Refining an antibody Fv against a MerR family regulator

The starting design is an antibody Fv that sits against a largely helical surface of a MerR family transcriptional regulator from Paenibacillus albiflavus. Every structure and binding effect here is a prediction from computer-built interfaces, not a measurement.

Target sequence: MGKEMDQMRIGEFICKAGATKDTIRHYEDLGLIQSKQANGTRRYTDKHLEDYEVIQELKGYGLKLKDIQLIFAMKNNYGCGNSELIKEAHDSLKLQLDVLSKEEEELRNRRIKLEELVRSMHELHN

Starting design: VH: QVQLVESGGGVVQPGRSLRLSCAASGFTVSDYNMHWVRQAPGKGLEWVALIKRLKGRKYYADSVKGRFTISRDNSKNTVYLQVNTLRAEDTALYYCAREAGGVLNFFFRYLEYWGQGTLVTVSS VL: QSVLTQPPSVSAAPGQMVTISCSGSSSDIGRSGMSWYQHLPGTAPKLLIYDNSKRPSGIPDRFSGSKSGTSVTLGITGLQTGDEADYYCGTLEKDRQVWVFGGGTKLTVL

Numbering is sequential along each chain, and residues without a VH or VL label belong to the target. In CDR-H3, VH Val103, Phe106, Phe107 and Phe108 cover a mostly hydrophobic patch that includes Val54, Leu58, Ile71, Phe72, Leu85 and Ile86. In CDR-H2, VH Lys52, Arg53 and Arg57 form salt bridges with Glu50, Glu57 and Glu53, respectively. VL Asp95 pairs with Lys36, and VL Arg96 with Asp6. Each variant is built on the best design so far, the incumbent, and compared with it.

Where VH Arg57Tyr, VH Phe107Asp and VL Asp95Asn are made together, predicted affinity is preserved. VH Tyr57 and VL Asn95 replace the salt bridges to Glu53 and Lys36 with hydrogen bonds. VH Asp107 leaves Leu85, Ile86 and Ala89 for Lys75. The pose shifts and VH Lys55 pairs with Glu53, so gains may offset losses. The starting design stays.

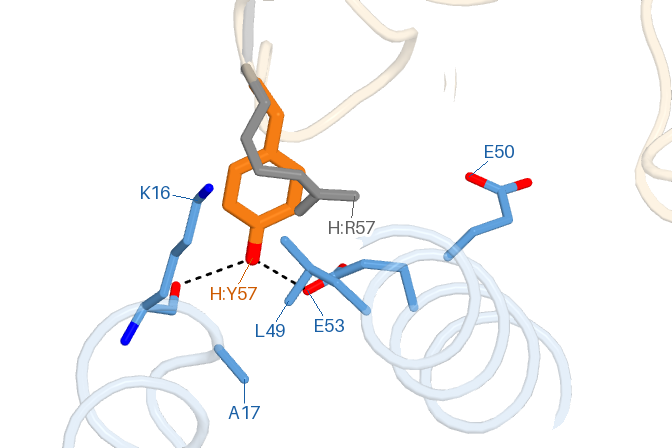
VH Arg57Tyr beside target Lys16, Leu49 and Glu53, with the old side chain gray, the new one orange and target residues blue. Only one of the repeated predictions is pictured each time, with dashes for its possible hydrogen bonds; only those that persist from model to model count as bonds in the text.

Think of VL Asp51Tyr as a neutral edit for predicted binding. The aspartate only grazes Cys80 and Gly81, while the ring rests against both. That extra contact with a target loop apparently adds little, and the swap is dropped.

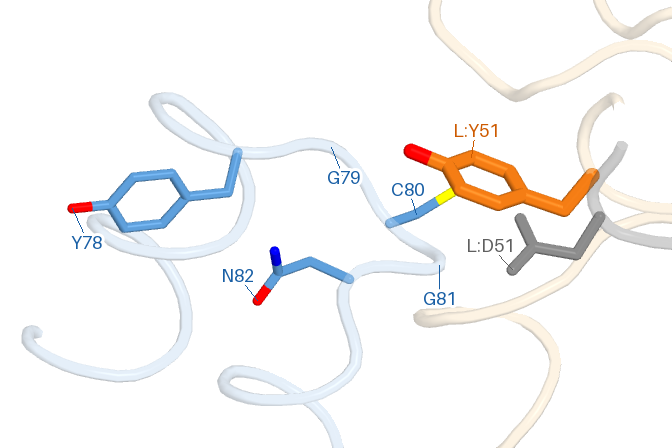
VL Asp51Tyr near target Tyr78, Cys80 and Gly81.

In the modelling, VH Phe106Tyr appears to boost binding. The ring keeps its contacts with Val54 and Lys75, including a backbone hydrogen bond to the latter, but leaves Ile71 and Phe72. As the pose shifts, VH Phe107 moves toward Lys75, and VH Phe108 and VL Lys54 reach Tyr78. The new hydroxyl has no evident partner in this model, so the gain has no obvious single cause. This variant becomes the incumbent.

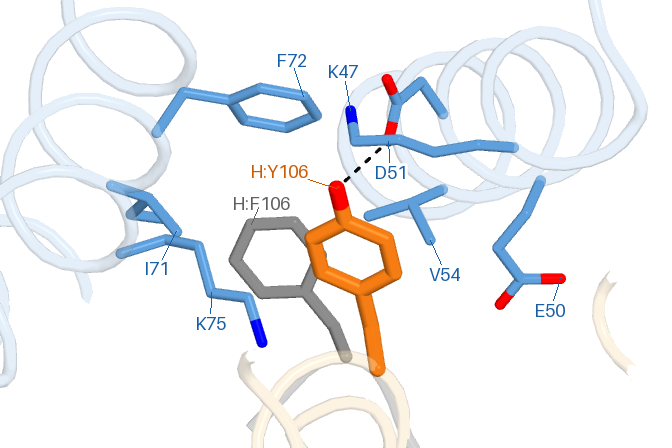
VH Phe106Tyr among target Asp51, Val54, Phe72 and Lys75.

With VH Arg53Asn, VL Arg31Asp and VL Lys54Met, computed affinity holds steady. VH position 53 loses its salt bridge to Glu57, VL position 54 its hydrogen bond to Tyr78, and VL position 31 its faint touch on Lys47. These polar contacts may be worth little because water competes for them. The incumbent stands.

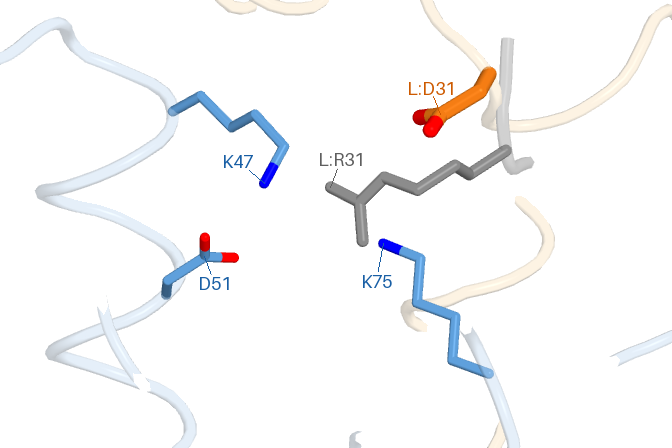
VL Arg31Asp near target Lys47, Asp51 and Lys75.

VL Lys94Ser counts as an upgrade to predicted binding. Both side chains lie against Lys47, so the likely benefit is removing a positive charge from beside another. Next door, VL Asp95 trades a backbone hydrogen bond with Lys47 for a hydrogen bond to Thr45. The serine is carried forward.

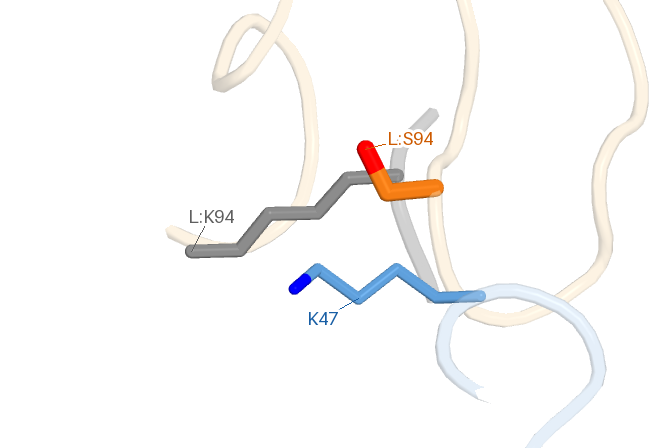
VL Lys94Ser beside target Lys47.

VH Tyr106Pro appears to compromise modelled binding. The tyrosine rests on Val54, whereas proline merely brushes Lys75, and the pose moves. Proline lacks the ring's reach and restricts the backbone, either of which could unsettle CDR-H3. The tyrosine stays.

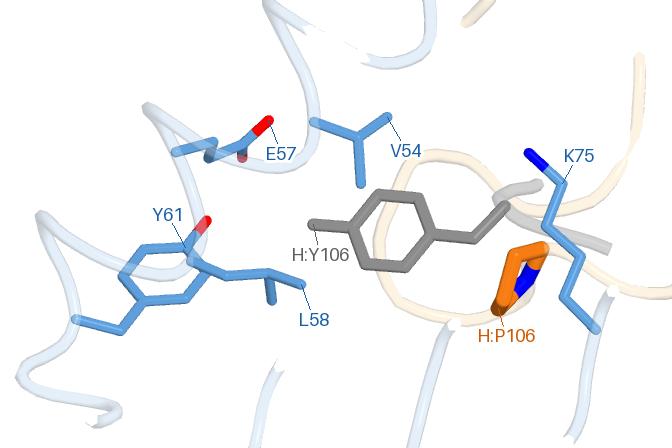
VH Tyr106Pro near target Val54, Leu58 and Lys75.

Where VH Phe107Leu, VH Phe108Thr and VL Asp51Tyr are combined, predicted affinity slips. VH Leu107 touches Leu85 instead of Ile71, Met74 and Lys75, and VH Thr108 loses Tyr78. VL Tyr51 also leaves Tyr78, turning to Cys80 and Gly81. That swap was neutral alone on an earlier design, which casts suspicion on the smaller CDR-H3 side chains without proving it. None is kept.

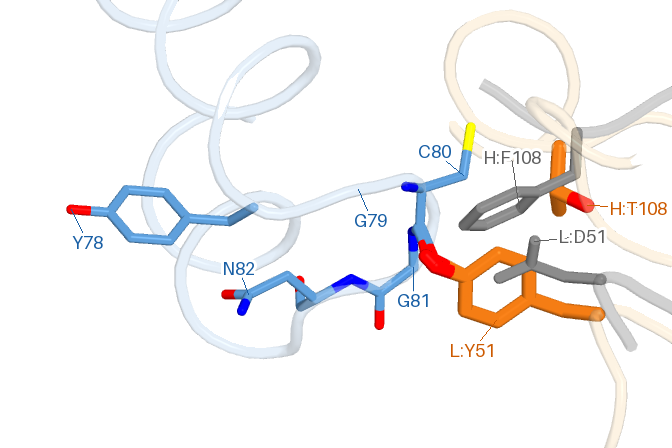
VL Asp51Tyr and VH Phe108Thr near target Tyr78, Cys80 and Gly81.

Think of VH Phe108Ile, VH Tyr110Gln and VL Arg31Tyr together as an upgrade to expected binding. VL Tyr31 lies against Lys47 and Lys75 and hydrogen bonds to Lys75 and, through its backbone, to Cys80, where the arginine had no lasting contact. An uncharged ring plausibly suits these lysines better. VH Ile108 gives up Tyr78 and just grazes Ile86, while VH position 110 remains off the target. VH Phe107 regains Gly81, Ile86 and Ala89. The credit cannot be divided, and all three swaps enter the incumbent.

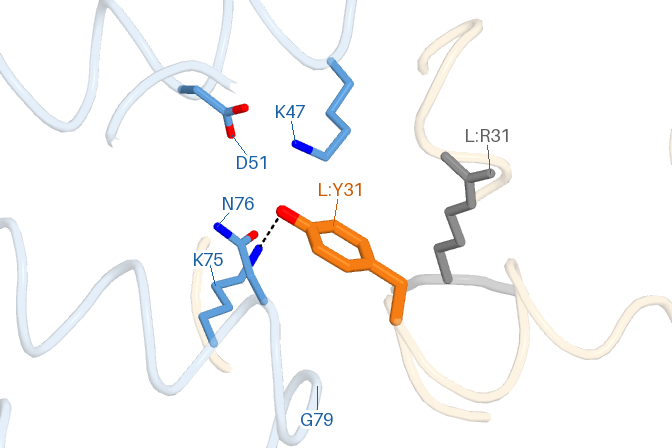
VL Arg31Tyr near target Lys47, Asp51 and Lys75.

By prediction, VH Val103Ile appears to be neutral. Both branched side chains nestle against Val54, Glu57 and Leu58, so the extra carbon fits but finds no new partner. Valine remains.

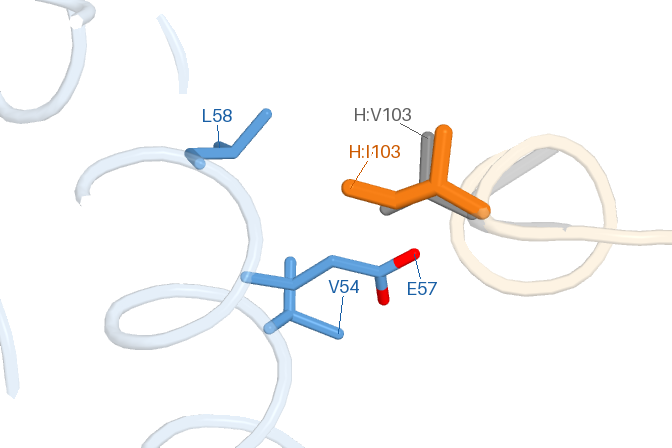
VH Val103Ile against target Val54, Glu57 and Leu58.

Where VL Ser94Ile is made, modelled affinity is preserved. Isoleucine still touches Lys47, though the backbone hydrogen bond to it disappears. This suggests that shedding the lysine mattered more than gaining serine in particular. The incumbent is unchanged.

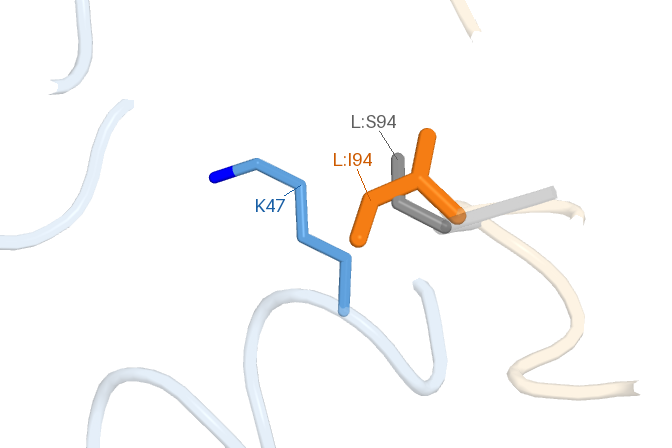
VL Ser94Ile beside target Lys47.

Taken together, VH Arg57Lys, VH Tyr106Phe and VL Ser94Gly amount to a neutral edit for predicted binding. VH Lys57 loses Leu49 and Glu53, but VH Lys52 picks up the Glu53 salt bridge. VH Phe106 gives up Glu50 and the hydrogen bond that the tyrosine now makes to Asp51, yet keeps Val54, Phe72 and Lys75 and adds Ile71. VL Gly94 scarcely reaches Lys47. Either ring seems workable in this company, and the incumbent stays.

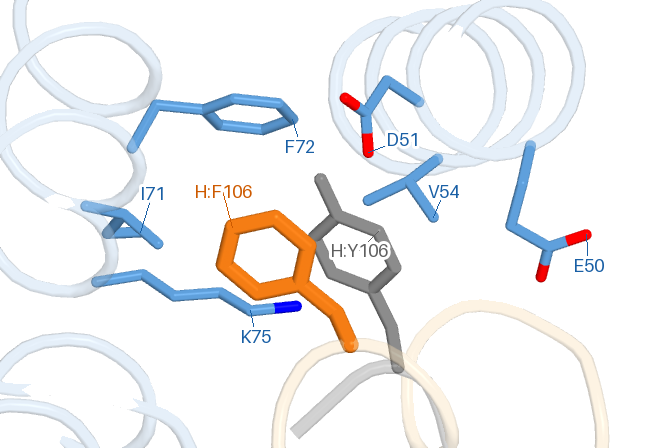
VH Tyr106Phe among target Asp51, Val54, Ile71, Phe72 and Lys75.

In the calculations, VH Tyr106Val appears to compromise binding. Valine keeps only Val54, losing Glu50, Asp51, Phe72 and Lys75. The pose shifts, and VH Phe107 lets go of Gly81 and Leu85. A small hydrophobe seems unable to span this site, and the swap is discarded.

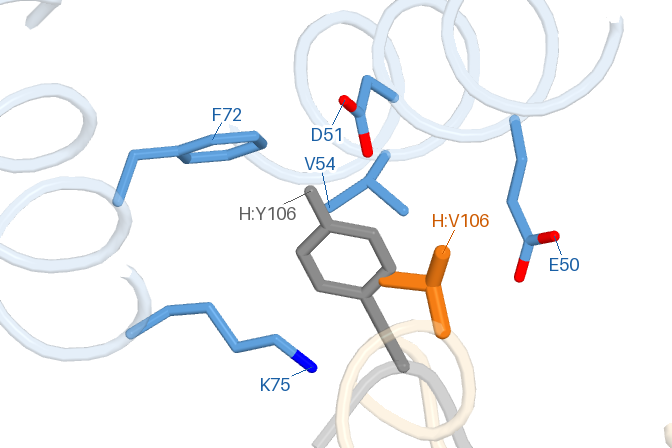
VH Tyr106Val among target Asp51, Val54, Phe72 and Lys75.

With VH Val103Phe, VH Tyr106Pro and VL Pro56His, predicted affinity falls sharply. VH Phe103 loses Val54, Glu57 and Leu58, VH Pro106 keeps only Val54, and VH Phe107 slides off Leu85 and Ile86 as the pose changes. VL position 56 is away from the target throughout. The proline was already unfavorable alone, and a ring at VH position 103 may be too bulky, though that swap is not isolated. The incumbent holds.

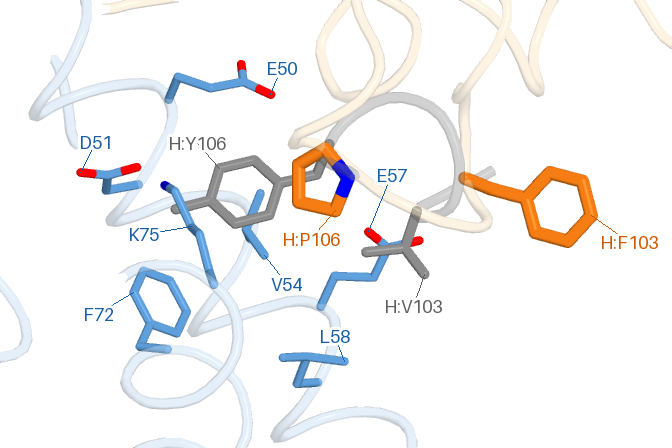
VH Tyr106Pro and VH Val103Phe near target Val54, Leu58, Phe72 and Lys75.

Think of VH Val103Ile, VH Ile108Phe and VL Ser32Asp as jointly neutral for computed binding. VL Asp32 forms a salt bridge with Lys75, where the serine only skimmed Cys80. However, VH Arg109 comes close to that same lysine, and VH Phe107 loses Gly81, Ile86 and Ala89. VH Ile103 keeps Val54 and Leu58, while VH Phe108 finds no stable partner. The changes may cancel, and none is retained.

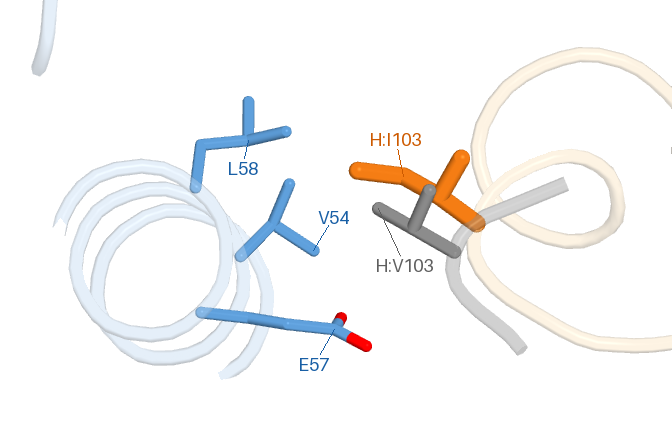
VH Val103Ile near target Val54, Glu57 and Leu58.

In the models, VL Ser32Val appears to weaken binding. Both residues make only glancing contact with Cys80, so local contacts do not explain the drop. The cost may be indirect, since VH Phe107 loses Gly81 and Ile86, and VH Arg57 its hydrogen bond to the Lys16 backbone. Serine stays.

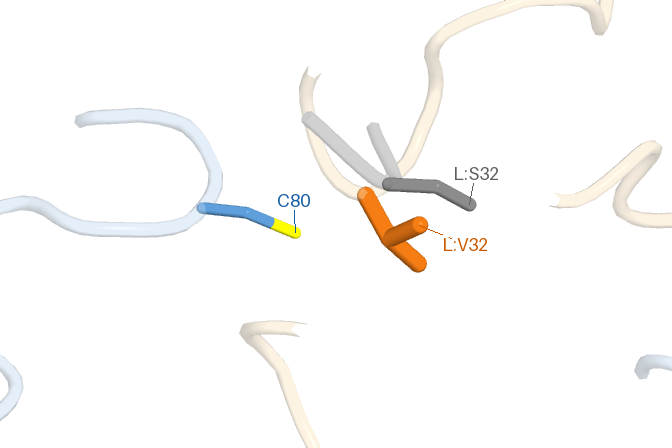
VL Ser32Val beside target Cys80.

Where VL Tyr31Glu is made, expected affinity is preserved. Glutamate loses the hydrogen bonds to Lys75 and Cys80 and only brushes Lys47 and Cys80. Attraction to the nearby lysines may compensate, and the ring itself seems dispensable. The incumbent keeps its tyrosine.

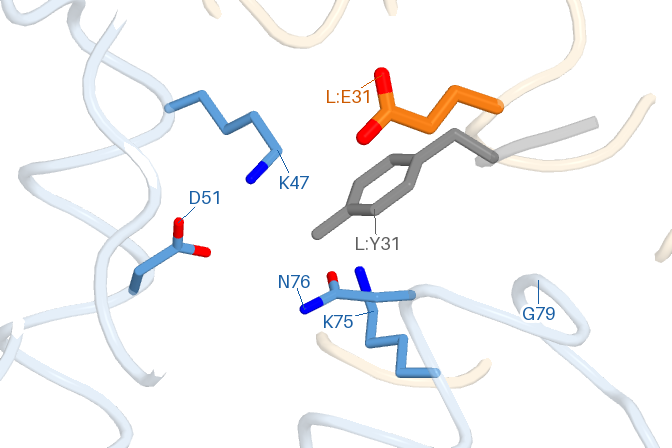
VL Tyr31Glu near target Lys47, Asp51 and Lys75.

The best design overall carries VH Phe106Tyr, VH Phe108Ile, VH Tyr110Gln, VL Arg31Tyr and VL Lys94Ser. It is predicted to bind far better than the start, with a confidently modelled interface.

Final design: VH: QVQLVESGGGVVQPGRSLRLSCAASGFTVSDYNMHWVRQAPGKGLEWVALIKRLKGRKYYADSVKGRFTISRDNSKNTVYLQVNTLRAEDTALYYCAREAGGVLNYFIRQLEYWGQGTLVTVSS VL: QSVLTQPPSVSAAPGQMVTISCSGSSSDIGYSGMSWYQHLPGTAPKLLIYDNSKRPSGIPDRFSGSKSGTSVTLGITGLQTGDEADYYCGTLESDRQVWVFGGGTKLTVL

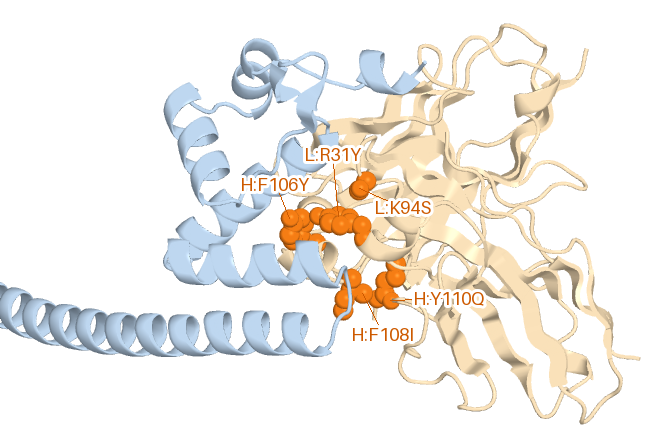
The whole final complex, with the target pale blue, the binder pale orange and side chains that differ from the start as orange spheres.

For this target, the predictions favor an interface centered on CDR-H3. VH position 106 needs an aromatic ring spanning Val54, Phe72 and Lys75, preferably tyrosine, which can also hydrogen bond to Asp51. VH position 103 suits valine or isoleucine against Val54 and Leu58. Phenylalanine at VH position 107 covers Ile71, Leu85, Ile86 and Ala89, although one combination tolerates aspartate there.

Around that core, the favored design sets VH Lys52, Arg53, Arg57 and Arg109 against Glu50, Glu53 and Glu57, with VL Asp95 and Arg96 pairing with Lys36 and Asp6. Several of these salt bridges appear replaceable. Near Lys47 and Lys75, the predictions favor an uncharged residue at VL position 94 and tyrosine or glutamate at VL position 31. They argue against lysine at VL position 94, proline or valine at VH position 106, valine at VL position 32 and, more tentatively, a bulky ring at VH position 103 or shrinking VH positions 107 and 108 together.